# Mutating a nanobody against a bacterial sortilin N-terminal domain-containing protein

Target sequence: MGGLPTRRTVNGFAVNPENPKVMFAAMRDGLFRSADAGESWKPVAKEIKNMAAVAVNPKQTDEVYAASEDGTLYVSTDGGTTWTERR

Starting nanobody: QVQLQESGGGLVQAGGSLRLSCAASGTLSSSYITGWYRQAPGKQREWVAGITNGGNTMYADFVKGRFTISRDNAKNTVFLQMNSLKPEDTAVYYCNRFDFDSGGKGTPWGKGTQVTVSS

Folding the sequences together gives this model.
Amino acid sequence: MGGLPTRRTVNGFAVNPENPKVMFAAMRDGLFRSADAGESWKPVAKEIKNMAAVAVNPKQTDEVYAASEDGTLYVSTDGGTTWTERR
Amino acid sequence: QVQLQESGGGLVQAGGSLRLSCAASGTLSSSYITGWYRQAPGKQREWVAGITNGGNTMYADFVKGRFTISRDNAKNTVFLQMNSLKPEDTAVYYCNRFDFDSGGKGTPWGKGTQVTVSS
């Protein structure tokens, strides 16, 4: 029976509005990116965990933002291929 | 081993409604995204809408509020409610599910369900 907050819940979901083959999923296991409209997904980096949210900047879709459950922010400026912690 | 079955397509007049179903069976993970896709003759398959096991939804821009994706966890079924249908919505509709516990592979494409919207 699902529905409880667990490490297995996909907490965030975002799609690039200018290129909807590019998608992002945020969950406790990490931040995942698809380049094939959700047919397959890969983690963006092994060290990024406990993700709560992800969003694409609709005015500049190469900018993608993600936030962990503890409030740590991550930013990509290359469409979600590489990520840096914002601090 | 997840199996998906699309149903609910048919012939409707423009302005009409249809509800598509994507029934999942087999051993199902709790960590997934299900998407609806469509392919019209002579065009590439395109993403229509998606829903996560957490209830997050996203829609392609062309949907413009006409379609609603939802799920029924008790029956392992994802729905696409399609309202205000237009002839350009005519296509074979497919669902596909990605299970994050499955090692990075989604379900194979099924036969889909034909939606035909007459003017």

The site spans target strand residues N11–V15, M23, A25, M27 and F32, plus loop residues R8–V10, P17, R28, D29 and A37–W41. It mixes hydrophobic side chains, accessible backbone and a few charges. Nothing here is measured: the structures are predictions, and every outcome is inferred from them.

Numbering is sequential along each chain rather than by an antibody scheme. Residues belong to the nanobody unless marked as the target's. Each step is compared with the working design, the best so far.

## Step 1: T52→N / M58→N

The predicted effect is strongly negative. In CDR2, T52 lies against target V10 and F13, and M58 covers target F13, A14 and V15. With asparagine at both positions, no reliable complex emerges. Lost nonpolar contact may contribute, but the pair cannot show which mutation matters. The starting design stays.

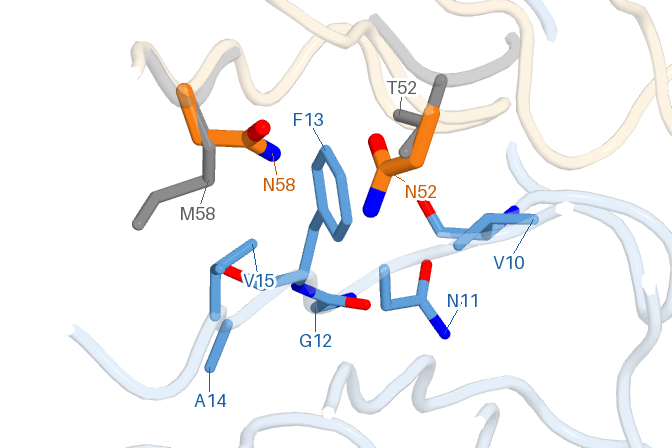
T52→N / M58→N overlaid on the earlier pose, with old side chains gray, new ones orange and target V10–V15 blue. These views use one predicted model apiece and draw its polar contacts as dashes; some don't hold up in repeat predictions, and the text doesn't count them.

## Step 2: I33→Y / G106→K

This variant ranks far lower and is dropped. In CDR1, I33 contacts target F13 and W41, while tyrosine keeps only F13. K106 in CDR3 gains a salt bridge to target E39, but the pose shifts and framework Y37 loses its hydrogen bond to the backbone of target A37. The larger side chains may not fit the original arrangement.

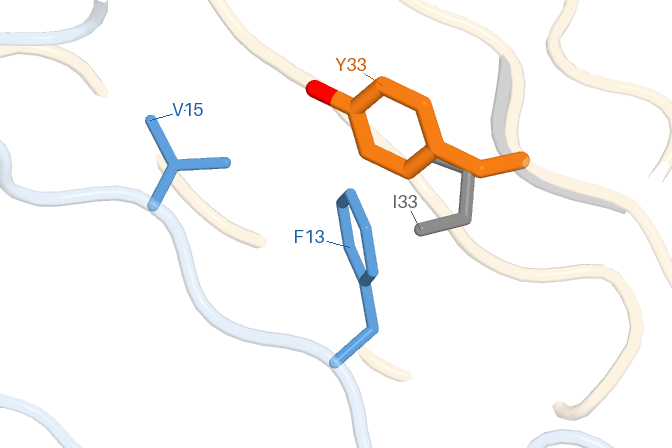
I33→Y near target F13 and V15, with the old nanobody overlaid on the new pose.

## Step 3: M58→N

The predicted effect is positive, and this becomes the working design. Asparagine gives up methionine's contact with target A14, keeps target F13 and V15, and adds a hydrogen bond to the F13 backbone. A short amide seems well suited to this strand. The loss in step 1 therefore points to T52→N, alone or in combination.

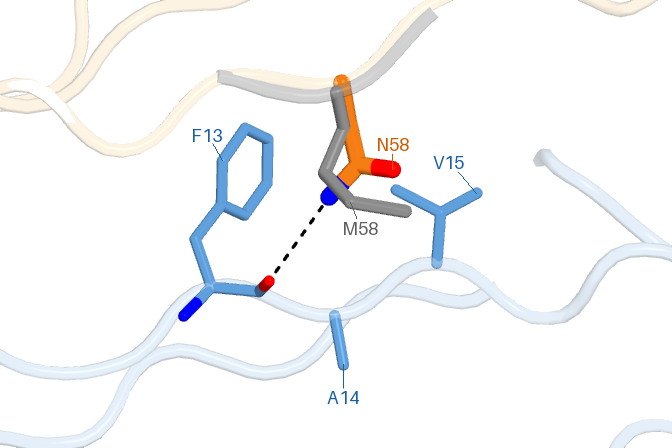
M58→N beside target F13, A14 and V15.

## Step 4: S30→L / N58→H

The pair ranks much lower, so neither is kept. S30 in CDR1 rests against target R8, which leucine only grazes. H58 retains the hydrogen bond to target F13 and even reaches target A14. These contacts do not explain so large a drop.

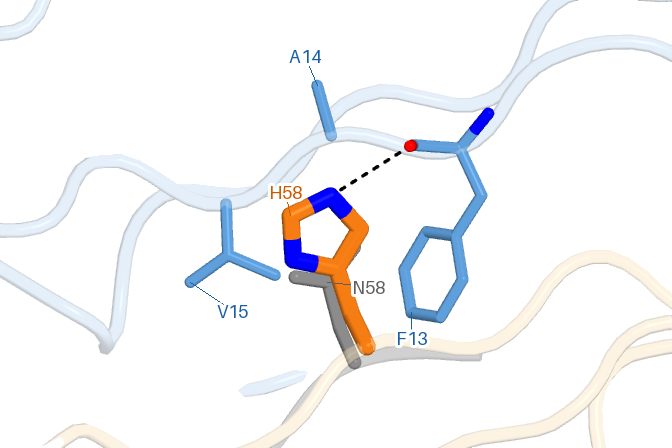
N58→H beside target F13, A14 and V15.

## Step 5: L28→H / F98→W

The ranking is essentially unchanged, and the working design stays. H28 in CDR1 loses leucine's marginal contact with target R7. In CDR3, W98 keeps phenylalanine's contacts with target S40 and W41 and adds target E39, while I33 loses target F13. A larger ring appears to be tolerated, with no net gain in this pairing.

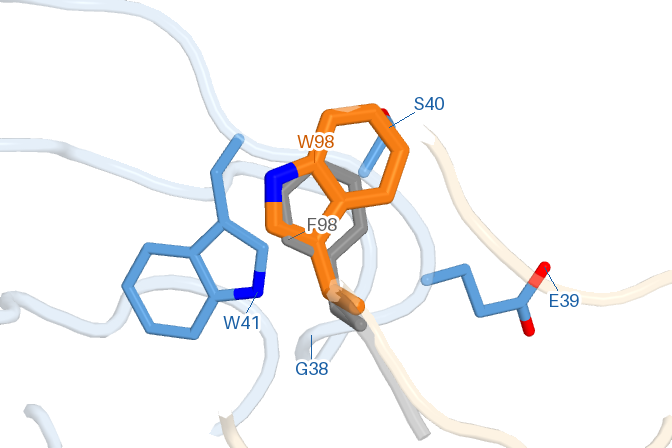
F98→W against target G38–W41.

## Step 6: L28→A / F100→L

The predicted effect is sharply negative, and both are discarded. F100 in CDR3 sits among target V10, M27, F32 and W41, and leucine no longer reaches F32. Since A28 gives up only a faint touch on target R7, poorer filling of this hydrophobic patch is the likelier cause.

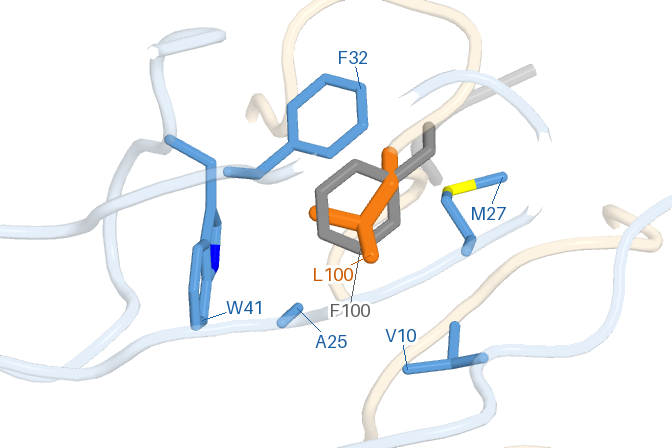
F100→L among target V10, A25, M27, F32 and W41.

## Step 7: S30→H / F100→V

This variant also ranks far lower and is rejected, with no dependable pose to inspect. Valine is probably too short for the patch F100 fills, although replacing S30 beside target R8 may also contribute.

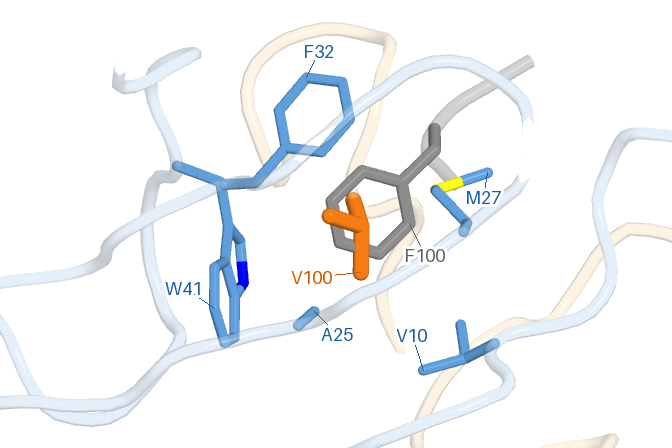
F100→V with target V10, A25, M27, F32 and W41.

## Step 8: G54→A

The predicted effect is negative, so glycine stays. Both residues merely skim target T9 and V10, and the contacts offer no clear explanation. The added methyl group may restrict this part of CDR2.

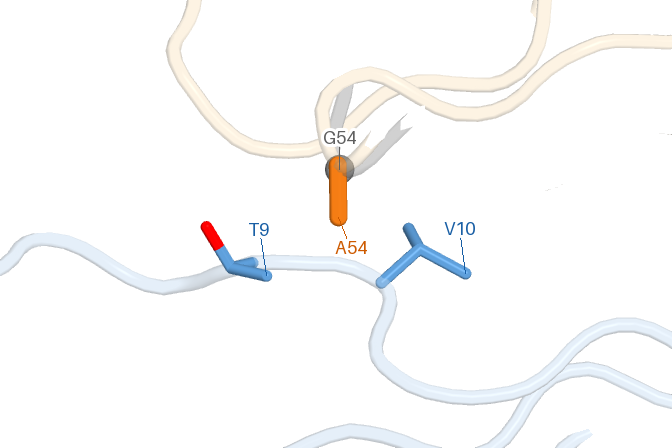
G54→A near target T9 and V10.

## Step 9: G50→R / I51→L

These CDR2 mutations rank far lower and are set aside. G50 and I51 make only glancing contact with target F13, and the variant has no reliable pose. A long, charged arginine may not fit where glycine sits, but its effect is not separated from leucine's.

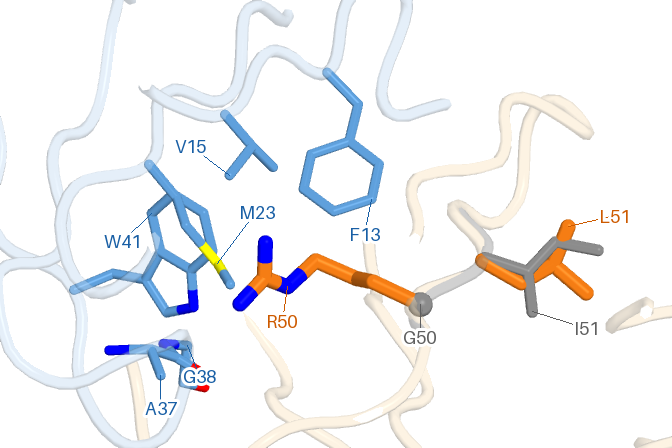
G50→R / I51→L overlaid on the earlier pose, near target F13, V15, M23 and W41.

## Step 10: S31→G / N56→R

The variant ranks higher, and both mutations enter the working design. N56 in CDR2 only brushes target V10–F13, whereas arginine lies against target N11 and hydrogen-bonds to its backbone. G31 in CDR1, like serine, makes little contact. Arginine's reach is a plausible source of the gain, though it is not tested alone.

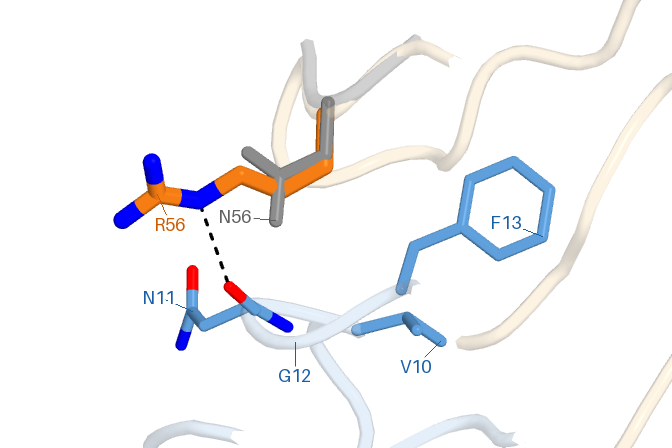
N56→R along target V10–F13.

## Step 11: G50→R / F98→I

The predicted effect is strongly negative, and the pair is dropped. Arginine again replaces the glycine near target F13, and again no convincing complex forms, which adds to the suspicion of crowding. Isoleucine also removes the ring that meets target S40 and W41, so either could be responsible.

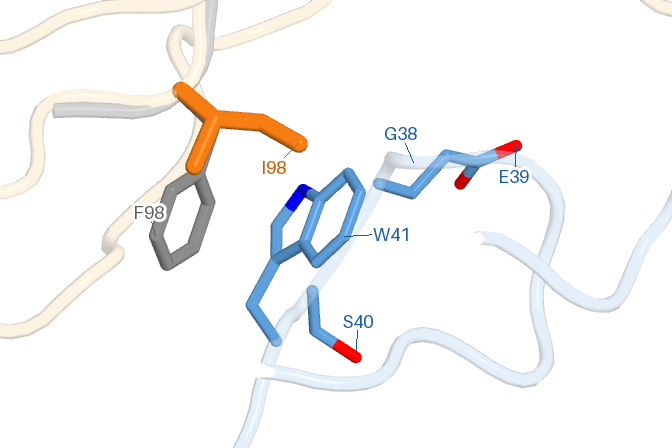
F98→I overlaid on the earlier pose, beside target G38–W41.

## Step 12: G31→L / T52→I

This pair falls far lower in the ranking, yields no trustworthy pose and is not kept. T52 now hydrogen-bonds to the backbone of target V10 while contacting target V10 and F13. Isoleucine has no hydroxyl for that bond, a plausible cost. Leucine's added bulk near target R8 and V10 cannot be judged separately.

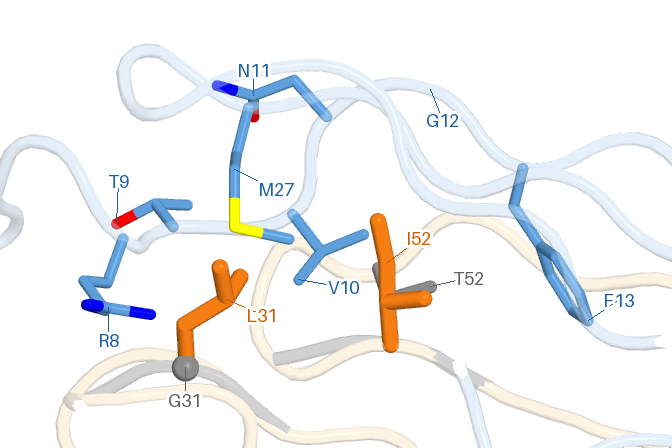
G31→L / T52→I overlaid on the earlier pose, with target R8–F13 and M27.

## Step 13: G54→A

On the current working design, the predicted effect is roughly neutral, and glycine is retained. Its backbone hydrogen bond to target V10 disappears, as does the salt bridge from D101 to target R8, while N53 gains contact with target T9. The contacts do not show why alanine is better tolerated than in step 8.

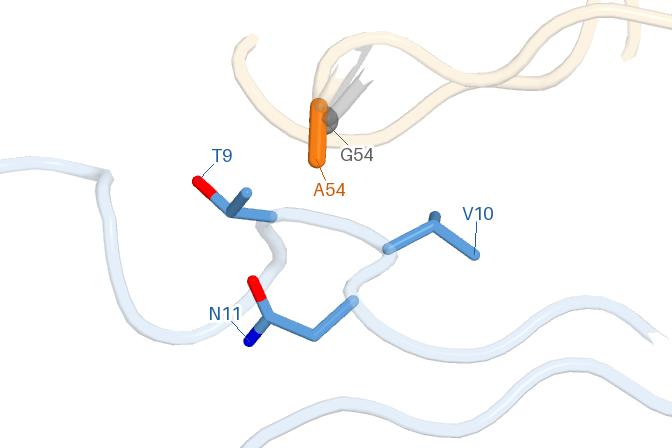
G54→A near target T9, V10 and N11.

## Step 14: T52→S / F100→M

The variant ranks much lower and is discarded. Serine keeps the hydrogen bond to target V10 but, lacking threonine's methyl group, loses target F13. M100 still meets target M27, F32 and W41, yet loses target V10 and a backbone hydrogen bond to target R8. Looser packing at either position could account for the drop.

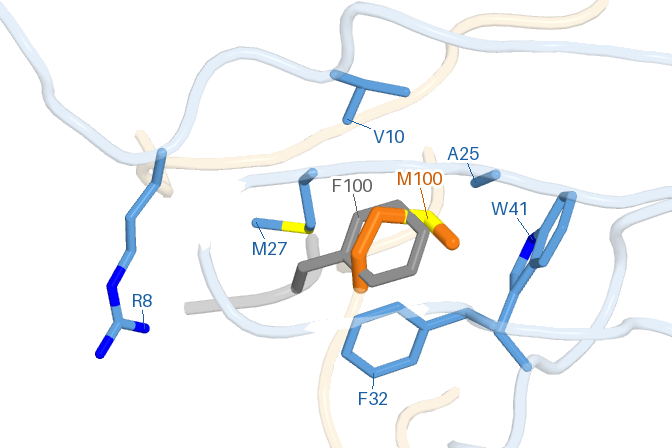
F100→M among target R8, V10, A25, M27, F32 and W41.

## Step 15: Y32→L / T57→I

The predicted effect is heavily negative, so both are left behind. Y32 in CDR1 hardly meets target V10, while leucine engages target R8 and M27. Position 57 in CDR2 stays at the fringe of target F13. However, I33 loses target V10 and F13, and F100 loses target V10, suggesting that the new contacts cost more central ones.

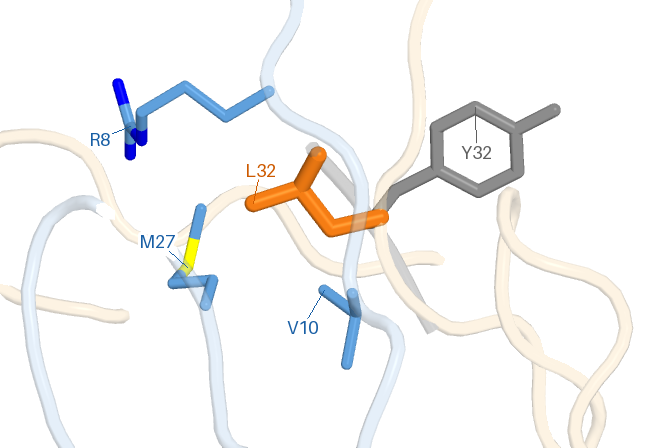
Y32→L near target R8, V10 and M27.

## Step 16: Y32→V / N58→L

This combination ranks far lower, has no reliable pose and is rejected. Leucine cannot make the side-chain hydrogen bond from N58 to the backbone of target F13. That is unlikely to be the whole reason, since M58 also lacks it and still docks. Y32 may help shape CDR1 despite its slight contact with target V10.

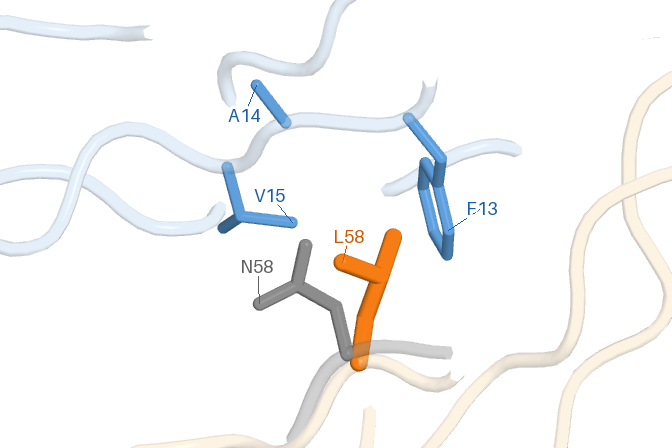
N58→L overlaid on the earlier pose, beside target F13, A14 and V15.

## Step 17: G31→E / G55→D

The predicted effect is positive, and both are carried forward. Glutamate reaches target R8, M27 and D29, where glycine only grazes target R8 and V10. The positive charge of R8 may offset the repulsion from D29. F100 also gains target A25. D55 in CDR2, like glycine, has no lasting target contact, but an indirect contribution remains possible.

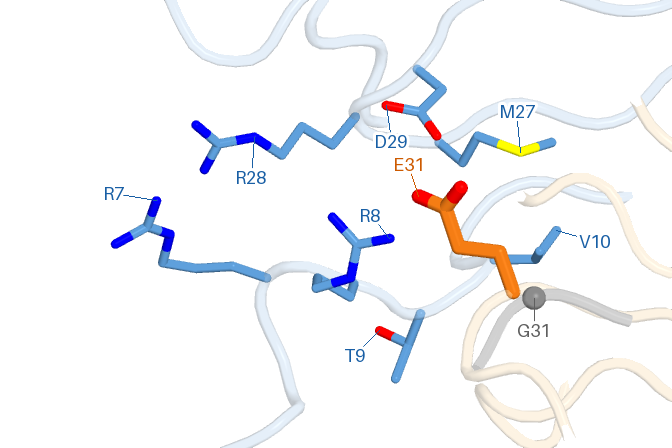
G31→E among target R7–V10 and M27–D29.

## The final design

The step 17 design is the best overall. It carries S31→E / G55→D / N56→R / M58→N, ranks far higher than the start and has a confidently predicted interface.

Final nanobody: QVQLQESGGGLVQAGGSLRLSCAASGTLSSEYITGWYRQAPGKQREWVAGITNGDRTNYADFVKGRFTISRDNAKNTVFLQMNSLKPEDTAVYYCNRFDFDSGGKGTPWGKGTQVTVSS

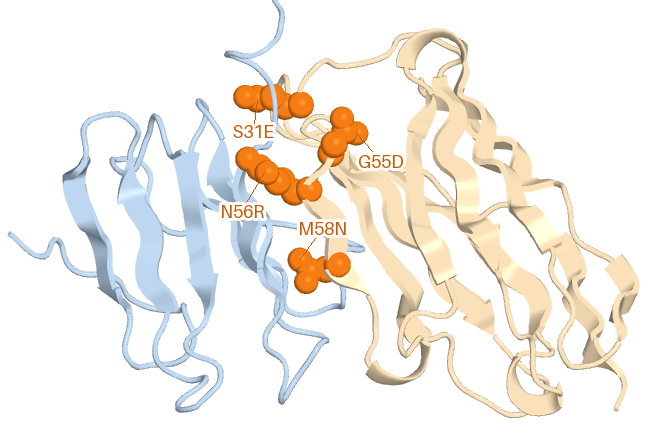
The final complex, with the target pale blue, the nanobody pale orange and side chains that differ from the start as orange spheres.

## What this target wants

The predictions favor hydrophobic packing bordered by hydrogen bonds to the target's backbone. Phenylalanine at 100 covers target V10, A25, M27, F32 and W41, while I33 meets target F13 and W41, and an aromatic at 98 meets target S40 and W41. Framework Y37, W47 and W109 extend the interface over target V15, M23, A37 and E39.

In CDR2, the favored side chains can both bond and pack: T52 and N53 at the backbone of target V10, R56 at target N11 and N58 at target F13. Beside target R8, the best design places the acidic E31 and D101, despite nearby target D29.

The predictions argue against nonaromatic residues at 100, arginine at 50 and replacement of S30, Y32 or T52, although all these warnings come from paired mutations. An added contact or salt bridge is no guarantee of a higher ranking, especially when the pose shifts or packing on target V10, F13 and W41 loosens.